Interviewer: The target is NudC domain-containing protein 2-like: MAHFDEKSGLIQCTTEWGSWAQTVEEVQITVNLKTKTSGREVNCQIKPNSIKLVIQSVVLFSGQLYSTVIEDESTWSINDGREIEIILIKSIREARNCWKSLLKDKFAADPKVFDDMEKKLTLERFHLENPGFDFSNADISGNYHKGGPNMEFDNK

The starting minibinder is: SSLREQMKEKLRELALSQLREVLEKHGTRPLREGYEELARRSEAAGSAEEVFQAMPEVARDLLRAHEDDPAVRRDLNEAMLNVLFFSAELERQQ

Predicted starting complex, target first:
């Protein structure tokens, strides 16, 4: 039985302007534009610790990123004048650096979305660290602890 | 017992249960031998890390012994994945 993930393994965190998602290596931002917009009307400033997106002279969002990114490897583009895609390359490319929010103070994933994101990143780590195994049938909603010991520890 | 000893024993218990489930379902001689090998190595282990290192080595050997058995291979991969997630959750509890 095959299991499908509609976003190729990417769990989306919905915002008023679109969504963001992440892998171990990058954060992907999708902005849905209400009016057809040319690339000349977009100013996307990516710094290692911050981002500012201005569309038609209006700041859509600006602030400190949750964690650091590599400016020179990060990019943005506009599709059909209706969608902006921003790809931020994480400086810390480890499963434990799962972003709880896009900015330090805004666009947080709700707890269920974050849990799913964290499981997905952990699975990506397992693929990389364990060559020779095939985890392609993994289901992030599954109970991988069934039948095992509880996680409670005795105090001394 | 210490936290380290408790973590080691929890990981050992899970790893053995996962491989035992595969053994009980498929019953091959390599699976029985692998289960016994994992039991021996995990009993001798001084830490959860040593138990965790033993599991993929045994599982890879078992995958090699079952190159032409997709059902066994699928269940071995699932057993390994269960151990990996459990180990990651143990790390979070620290």

Designer: All structures and outcomes here are computed predictions, judged at the interface, rather than measurements.

Interviewer: The first trial gives the binder phenylalanine in place of Leu81, tyrosine for Phe85, tryptophan for Phe86 and leucine for Arg92. The originals touch target Leu123, Phe126, Tyr144 and Pro149, with Arg92 salt-bridging target Glu118. Would you expect destabilisation?

Designer: Yes, severe destabilisation is likely. No reliable pose emerges; crowding or the missing salt bridge could be responsible.

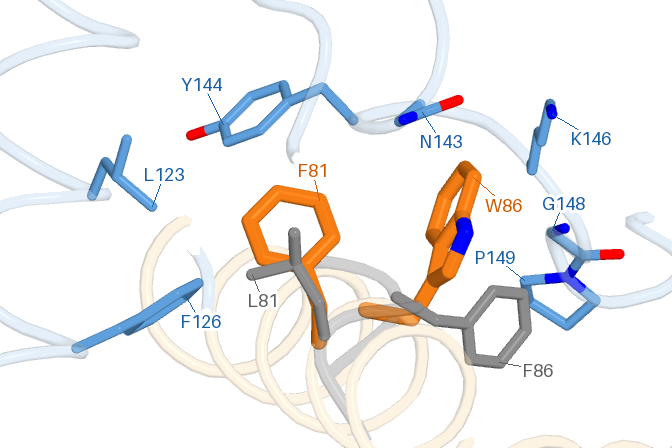
Phenylalanine for Leu81 and tryptophan for Phe86 near target Leu123, Tyr144 and Pro149, with old side chains gray, new ones orange and target residues blue. The close-ups each come from a single predicted structure, whose polar contacts are dashed; the text goes by what most predictions agree on, which may be fewer bonds.

Interviewer: Next come isoleucine in place of Arg60, leucine for Asn82 and lysine for Ala88. The originals respectively meet target Pro131 and Phe133, touch Tyr144, and graze Thr122. Which way does binding move?

Designer: Sharply downward, in the prediction. Without a dependable pose, the cause is unclear.

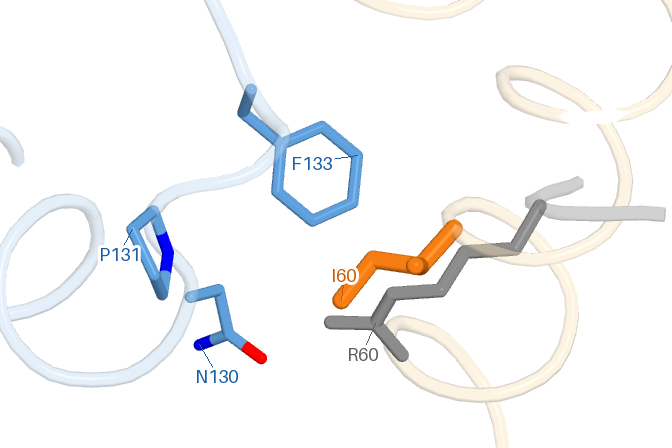
Isoleucine for Arg60 near target Asn130, Pro131 and Phe133.

Interviewer: Take valine in place of Leu3, phenylalanine for Asn77 and glycine for Ala88. Leu3 touches target Phe153, and Asn77 hydrogen-bonds to target Asp134's backbone. Is binding damaged?

Designer: Predicted binding suffers badly, and placement is again uncertain. Phenylalanine cannot make that side-chain bond, and glycine may weaken the helix.

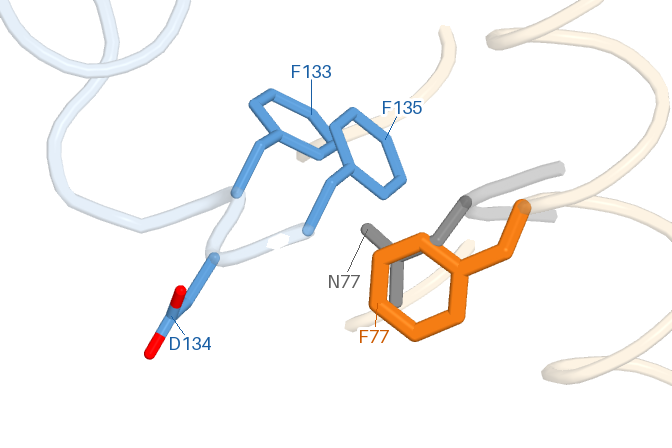
Phenylalanine for Asn77 near target Phe133, Asp134 and Phe135.

Interviewer: Try methionine in place of Gln18, alanine for Asn77, phenylalanine for Leu81 and tyrosine for Leu84. Gln18 grazes target Lys146; both leucines touch target Phe126 and Phe135. True or false: this outperforms the incumbent, our best design so far?

Designer: False, it is predicted to underperform. Tyr84 bonds to target Glu129 and Asn130, but the binder shifts, perhaps to accommodate the rings, and its first helix loses contacts with target Pro149.

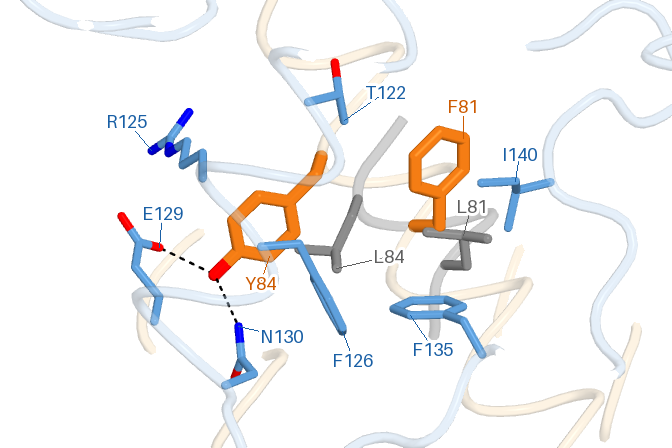
Phenylalanine for Leu81 and tyrosine for Leu84 near target Phe126, Glu129 and Phe135.

Interviewer: Consider lysine in place of Leu14, asparagine for Leu81, tyrosine for Phe85 and tryptophan for Phe86. The originals cover target Pro149, Leu123 and Tyr144. Good or bad for binding?

Designer: Very bad, by prediction, with no trustworthy pose. Polar groups may be costly to bury against these greasy surfaces.

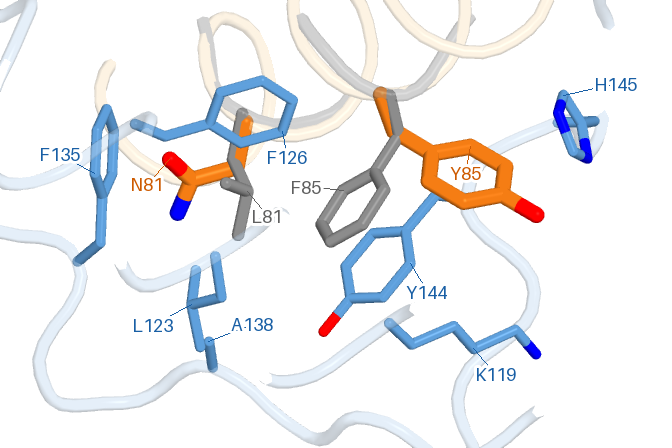
Asparagine for Leu81 and tyrosine for Phe85, laid onto the earlier pose near target Leu123, Phe126 and Tyr144.

Interviewer: Now take glutamine in place of Ser17, valine for Pro56, alanine for Leu62 and glutamine for Asn82. These respectively graze target Gly147, touch Phe133, lack steady contact, and touch Tyr144. Which binds more strongly, variant or incumbent?

Designer: The variant is predicted stronger and becomes the incumbent, with all four changes. Gln17 bonds to target Gly147's backbone, and Val56 touches both target Phe126 and Phe133. Binder Phe52 and Met80 also reach Phe126, so better coverage of that ring may help.

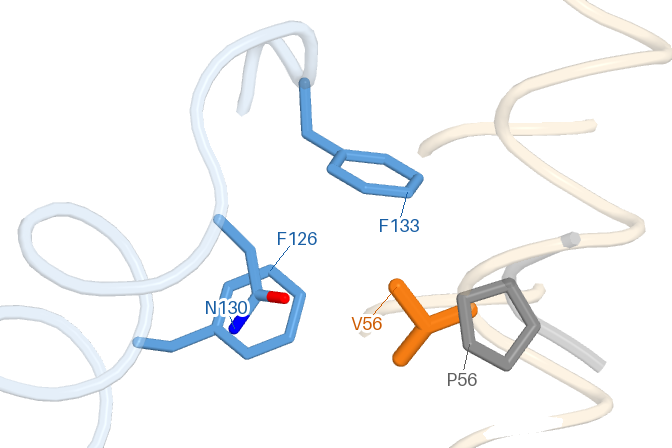
Valine for Pro56 near target Phe126, Asn130 and Phe133.

Interviewer: Next are glycine in place of Glu9, alanine for Leu81 and leucine for Phe85. Glu9 has no steady partner; Leu81 touches target Phe135, Ala138 and Tyr144, and Phe85 the target helix around Leu123, plus Tyr144. Would you expect destabilisation?

Designer: No, the complex is likely much more stable, and all three carry forward. Ala81 keeps target Phe135, while Leu85 reaches target Ile140. Binder Gln18 and Glu78 gain backbone bonds to target Tyr144 and Asp139, respectively. Smaller side chains may let that loop settle closer, though no change is tested alone.

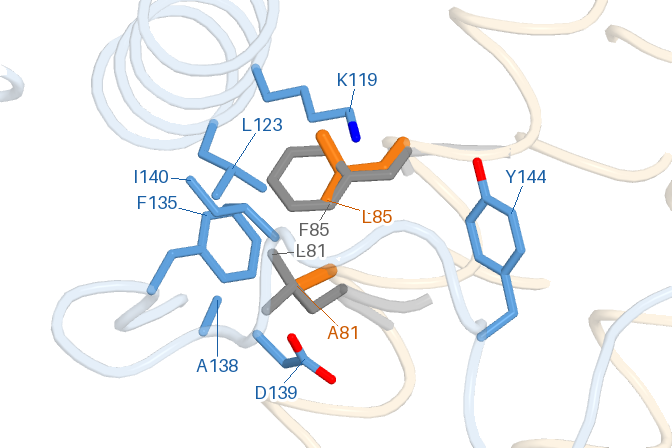
Leucine for Phe85 and alanine for Leu81 near target Leu123, Phe135 and Ile140.

Interviewer: Try leucine in place of Glu21, glutamine for Arg60, tyrosine for Glu78 and glutamate for Gln93. Glu21 grazes target His145, Arg60 now bonds to target Asn130, Glu78 bonds to target Asp139 and His145, and Gln93 touches target Met151. Which way does binding go?

Designer: Downward, as modelled. Tyr78 removes a like-charge pairing with target Asp139 and bonds to that residue, but the bonds to its backbone, His145 and Asn130 disappear, which may outweigh the relief.

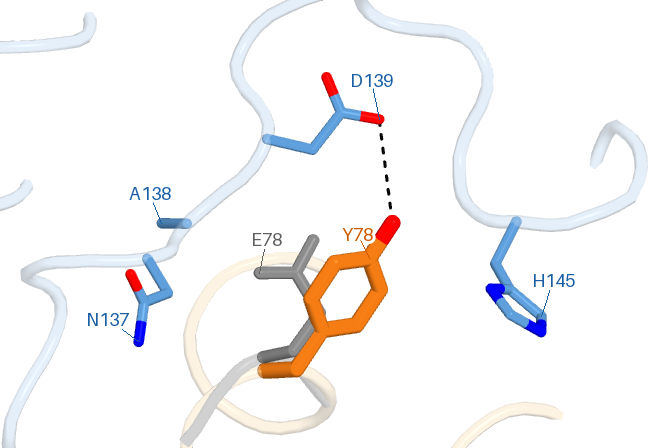
Tyrosine for Glu78 near target Asp139 and His145.

Interviewer: Take arginine in place of Gln6, alanine for Lys10, serine for Glu78 and leucine for Ala81. Gln6 and Lys10 bond to the target's backbone along Asn150 to Asp154. Does binding suffer?

Designer: Heavily, the prediction says. Those bonds vanish, as does binder Gln18's to target Tyr144. Leu81 reaches target Phe4 and Ile140, but may prop the loop away.

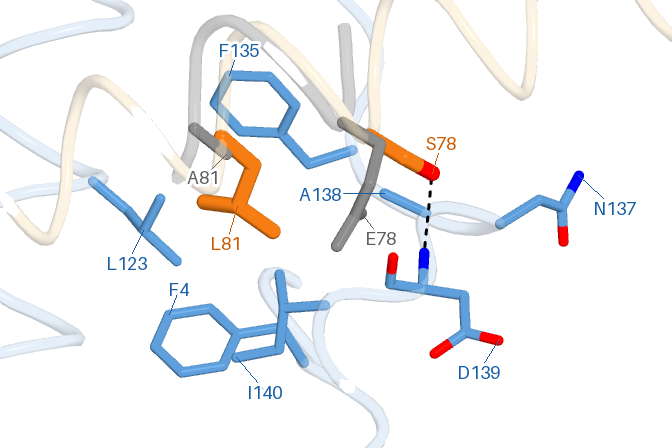
Serine for Glu78 and leucine for Ala81 near target Phe135, Asp139 and Ile140.

Interviewer: Consider methionine in place of Leu14, serine for Gln17, isoleucine for Glu21 and glutamine for Asn77. Leu14 touches target Tyr144 and Pro149; Gln17 and Asn77 bond to the backbone of target His145 and Asp134. True or false: this beats the incumbent?

Designer: False, they are predicted to roughly tie, so the incumbent stays. Met14 and Gln77 keep the old partners, and Ser17 bonds to target Gly148's backbone. Similar chemistry seems to do similar work.

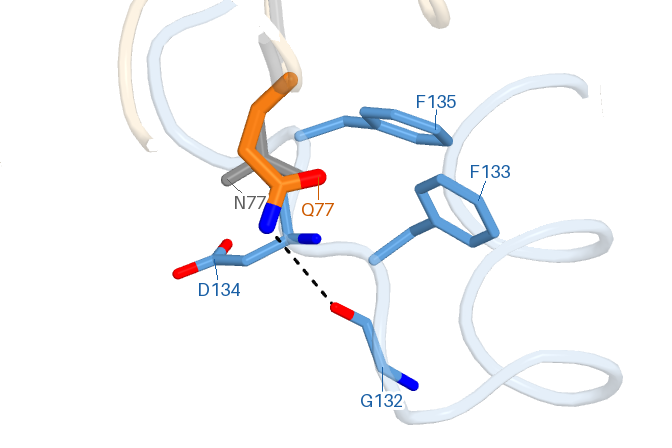
Glutamine for Asn77 near target Gly132, Phe133 and Asp134.

Interviewer: Now try valine in place of Leu3, histidine for Asn77, leucine for Met80 and methionine for Leu84. Met80 touches target Phe133 and Phe135; Leu84 spans target Thr122, Leu123, Phe126 and Phe135. Good or bad?

Designer: Very bad for predicted binding. Met84 loses target Thr122 and binder Ala59 loses target Phe133, but most contacts persist, leaving so large a drop unexplained.

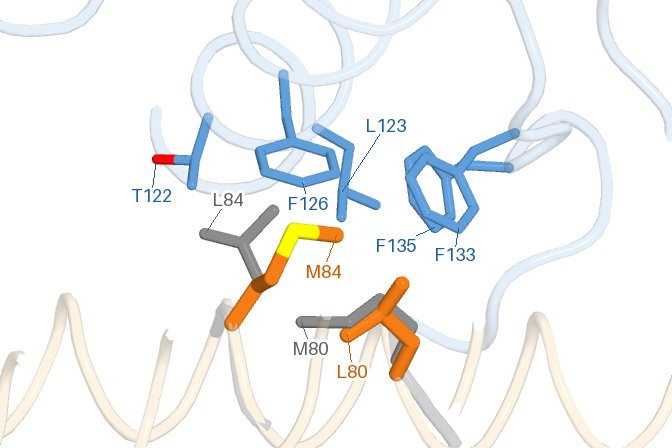
Methionine for Leu84 and leucine for Met80 near target Phe126, Phe133 and Phe135.

Interviewer: Next come tryptophan in place of Glu13, tyrosine for Phe86, aspartate for Glu89 and phenylalanine for Leu90. Together, the originals cover target Tyr144, Pro149, Met151 and Phe153. How does this rank against the incumbent?

Designer: The incumbent is predicted stronger. Asp89 bonds to target His145's backbone and Trp13 finds target Met151, but Tyr86 touches only target Gly147 and Phe90 has no steady partner. Added bulk may displace the target's tail.

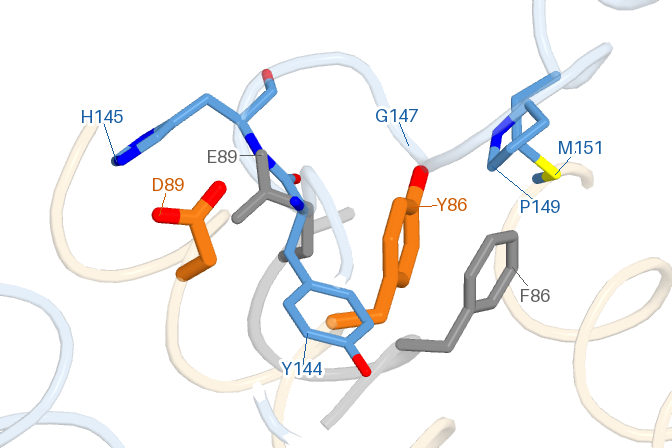
Tyrosine for Phe86 and aspartate for Glu89 near target Tyr144, His145 and Met151.

Interviewer: Take aspartate in place of Val56, methionine for Arg60, serine for Ala81 and tyrosine for Arg92. Val56 and Ala81 rest on target phenylalanines, Arg60 bonds to target Asn130, and Arg92 now only grazes target Glu118. Would you expect destabilisation?

Designer: Yes, that is likely. Ser81 keeps target Phe135, but Asp56 merely brushes target Phe126 and Phe133, and Met60 drops the bond. A charge probably suits those rings poorly.

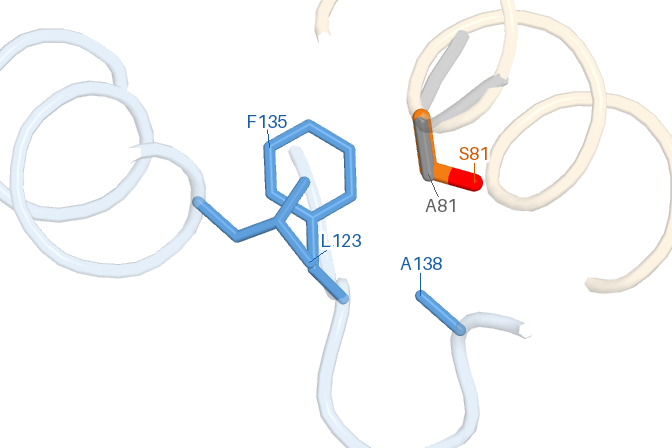
Serine for Ala81 near target Leu123, Phe135 and Ala138.

Interviewer: Try arginine in place of Gln6, tryptophan for Glu13, isoleucine for Glu78 and tyrosine for Gln82. Glu13 touches target Pro149; the others bond to the target's backbone, Gln6 at Asp154 and Glu78 and Gln82 at Asp139. Where does binding head?

Designer: Downward, in the model. Arg6 and Trp13 make no steady contact, while Ile78 and Tyr82 simply rest on target Asn137 and Tyr144. The lost backbone bonds plausibly matter.

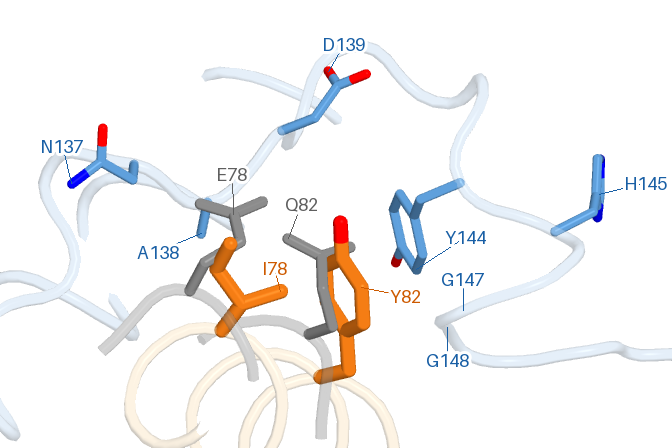
Isoleucine for Glu78 and tyrosine for Gln82 near target Asn137, Asp139 and Tyr144.

Interviewer: Consider methionine in place of Leu14, glycine for Gln82 and methionine for Leu90. Leu14 and Gln82 both touch target Tyr144, and Leu90 target Met151 and Phe153. Is binding damaged?

Designer: Yes, predicted binding suffers. Met90 keeps its partners, but Met14 loses target Tyr144, and Gly82 only skims it and loses the Asp139 bond. Since Met14 appeared in the tie, glycine is the likelier suspect.

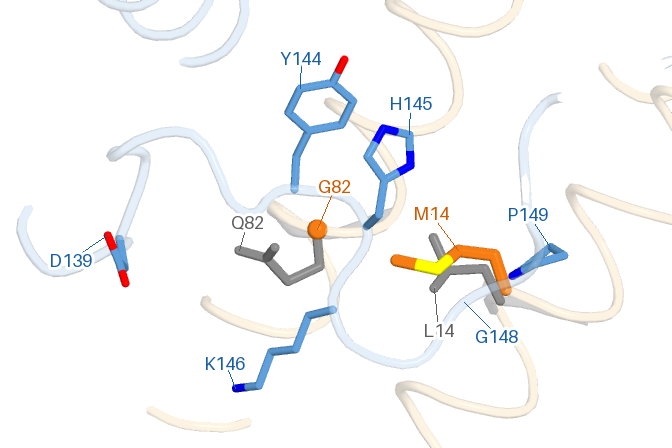
Methionine for Leu14 and glycine for Gln82 near target Asp139, Tyr144 and Pro149.

Interviewer: Take phenylalanine in place of Leu63, valine for Glu78, phenylalanine for Ala81 and arginine for Gln94. These respectively touch target Phe133, bond to Asp139 and His145, touch Phe135, and lack steady contact. True or false: this outperforms the incumbent?

Designer: False, it is predicted to fall far short. Phe81 gains partners, including target Leu123 and Ile140, but Phe63 leaves target Phe133, Val78 disengages, and binder Gln18 and Gln82 lose their backbone bonds. Bulk at 81 may again obstruct the loop.

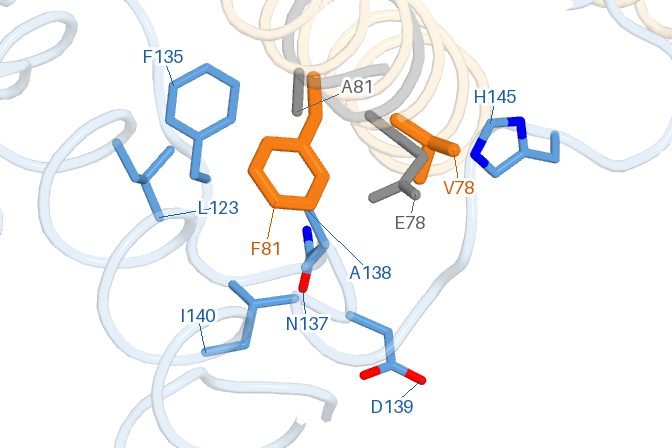
Phenylalanine for Ala81 and valine for Glu78 near target Phe135, Asp139 and Ile140.

Interviewer: Which design is best overall?

Designer: The one carrying Gly9, Gln17, Val56, Ala62, Ala81, Gln82 and Leu85, confidently modelled and predicted to bind far better than the start: SSLREQMKGKLRELALQQLREVLEKHGTRPLREGYEELARRSEAAGSAEEVFQAMVEVARDALRAHEDDPAVRRDLNEAMAQVLLFSAELERQQ

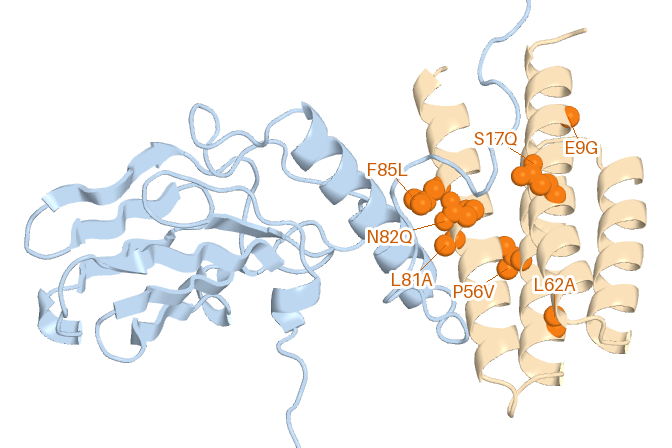
The final complex, with the target pale blue, the binder pale orange and side chains differing from the start as orange spheres.

Interviewer: What does this target want from a binder?

Designer: The predictions favor a snug hydrophobic core: binder Val56, Leu63, Met80 and Leu84 across target Phe126, Phe133 and Phe135, small Ala81, and Leu85 against target Leu123 and Ile140. Binder Leu3, Met7, Leu14, Phe86 and Leu90 cover the tail, from target Tyr144 to Phe153.

Around these, they favor polar side chains that hydrogen-bond to exposed target backbone, at binder positions 6, 10, 17, 18, 77, 78 and 82. They disfavor bulk at 81, charge at 56, larger rings at 86 and 90, and trading those bonds for greasy contact. Because changes always came in groups, each preference remains an inference.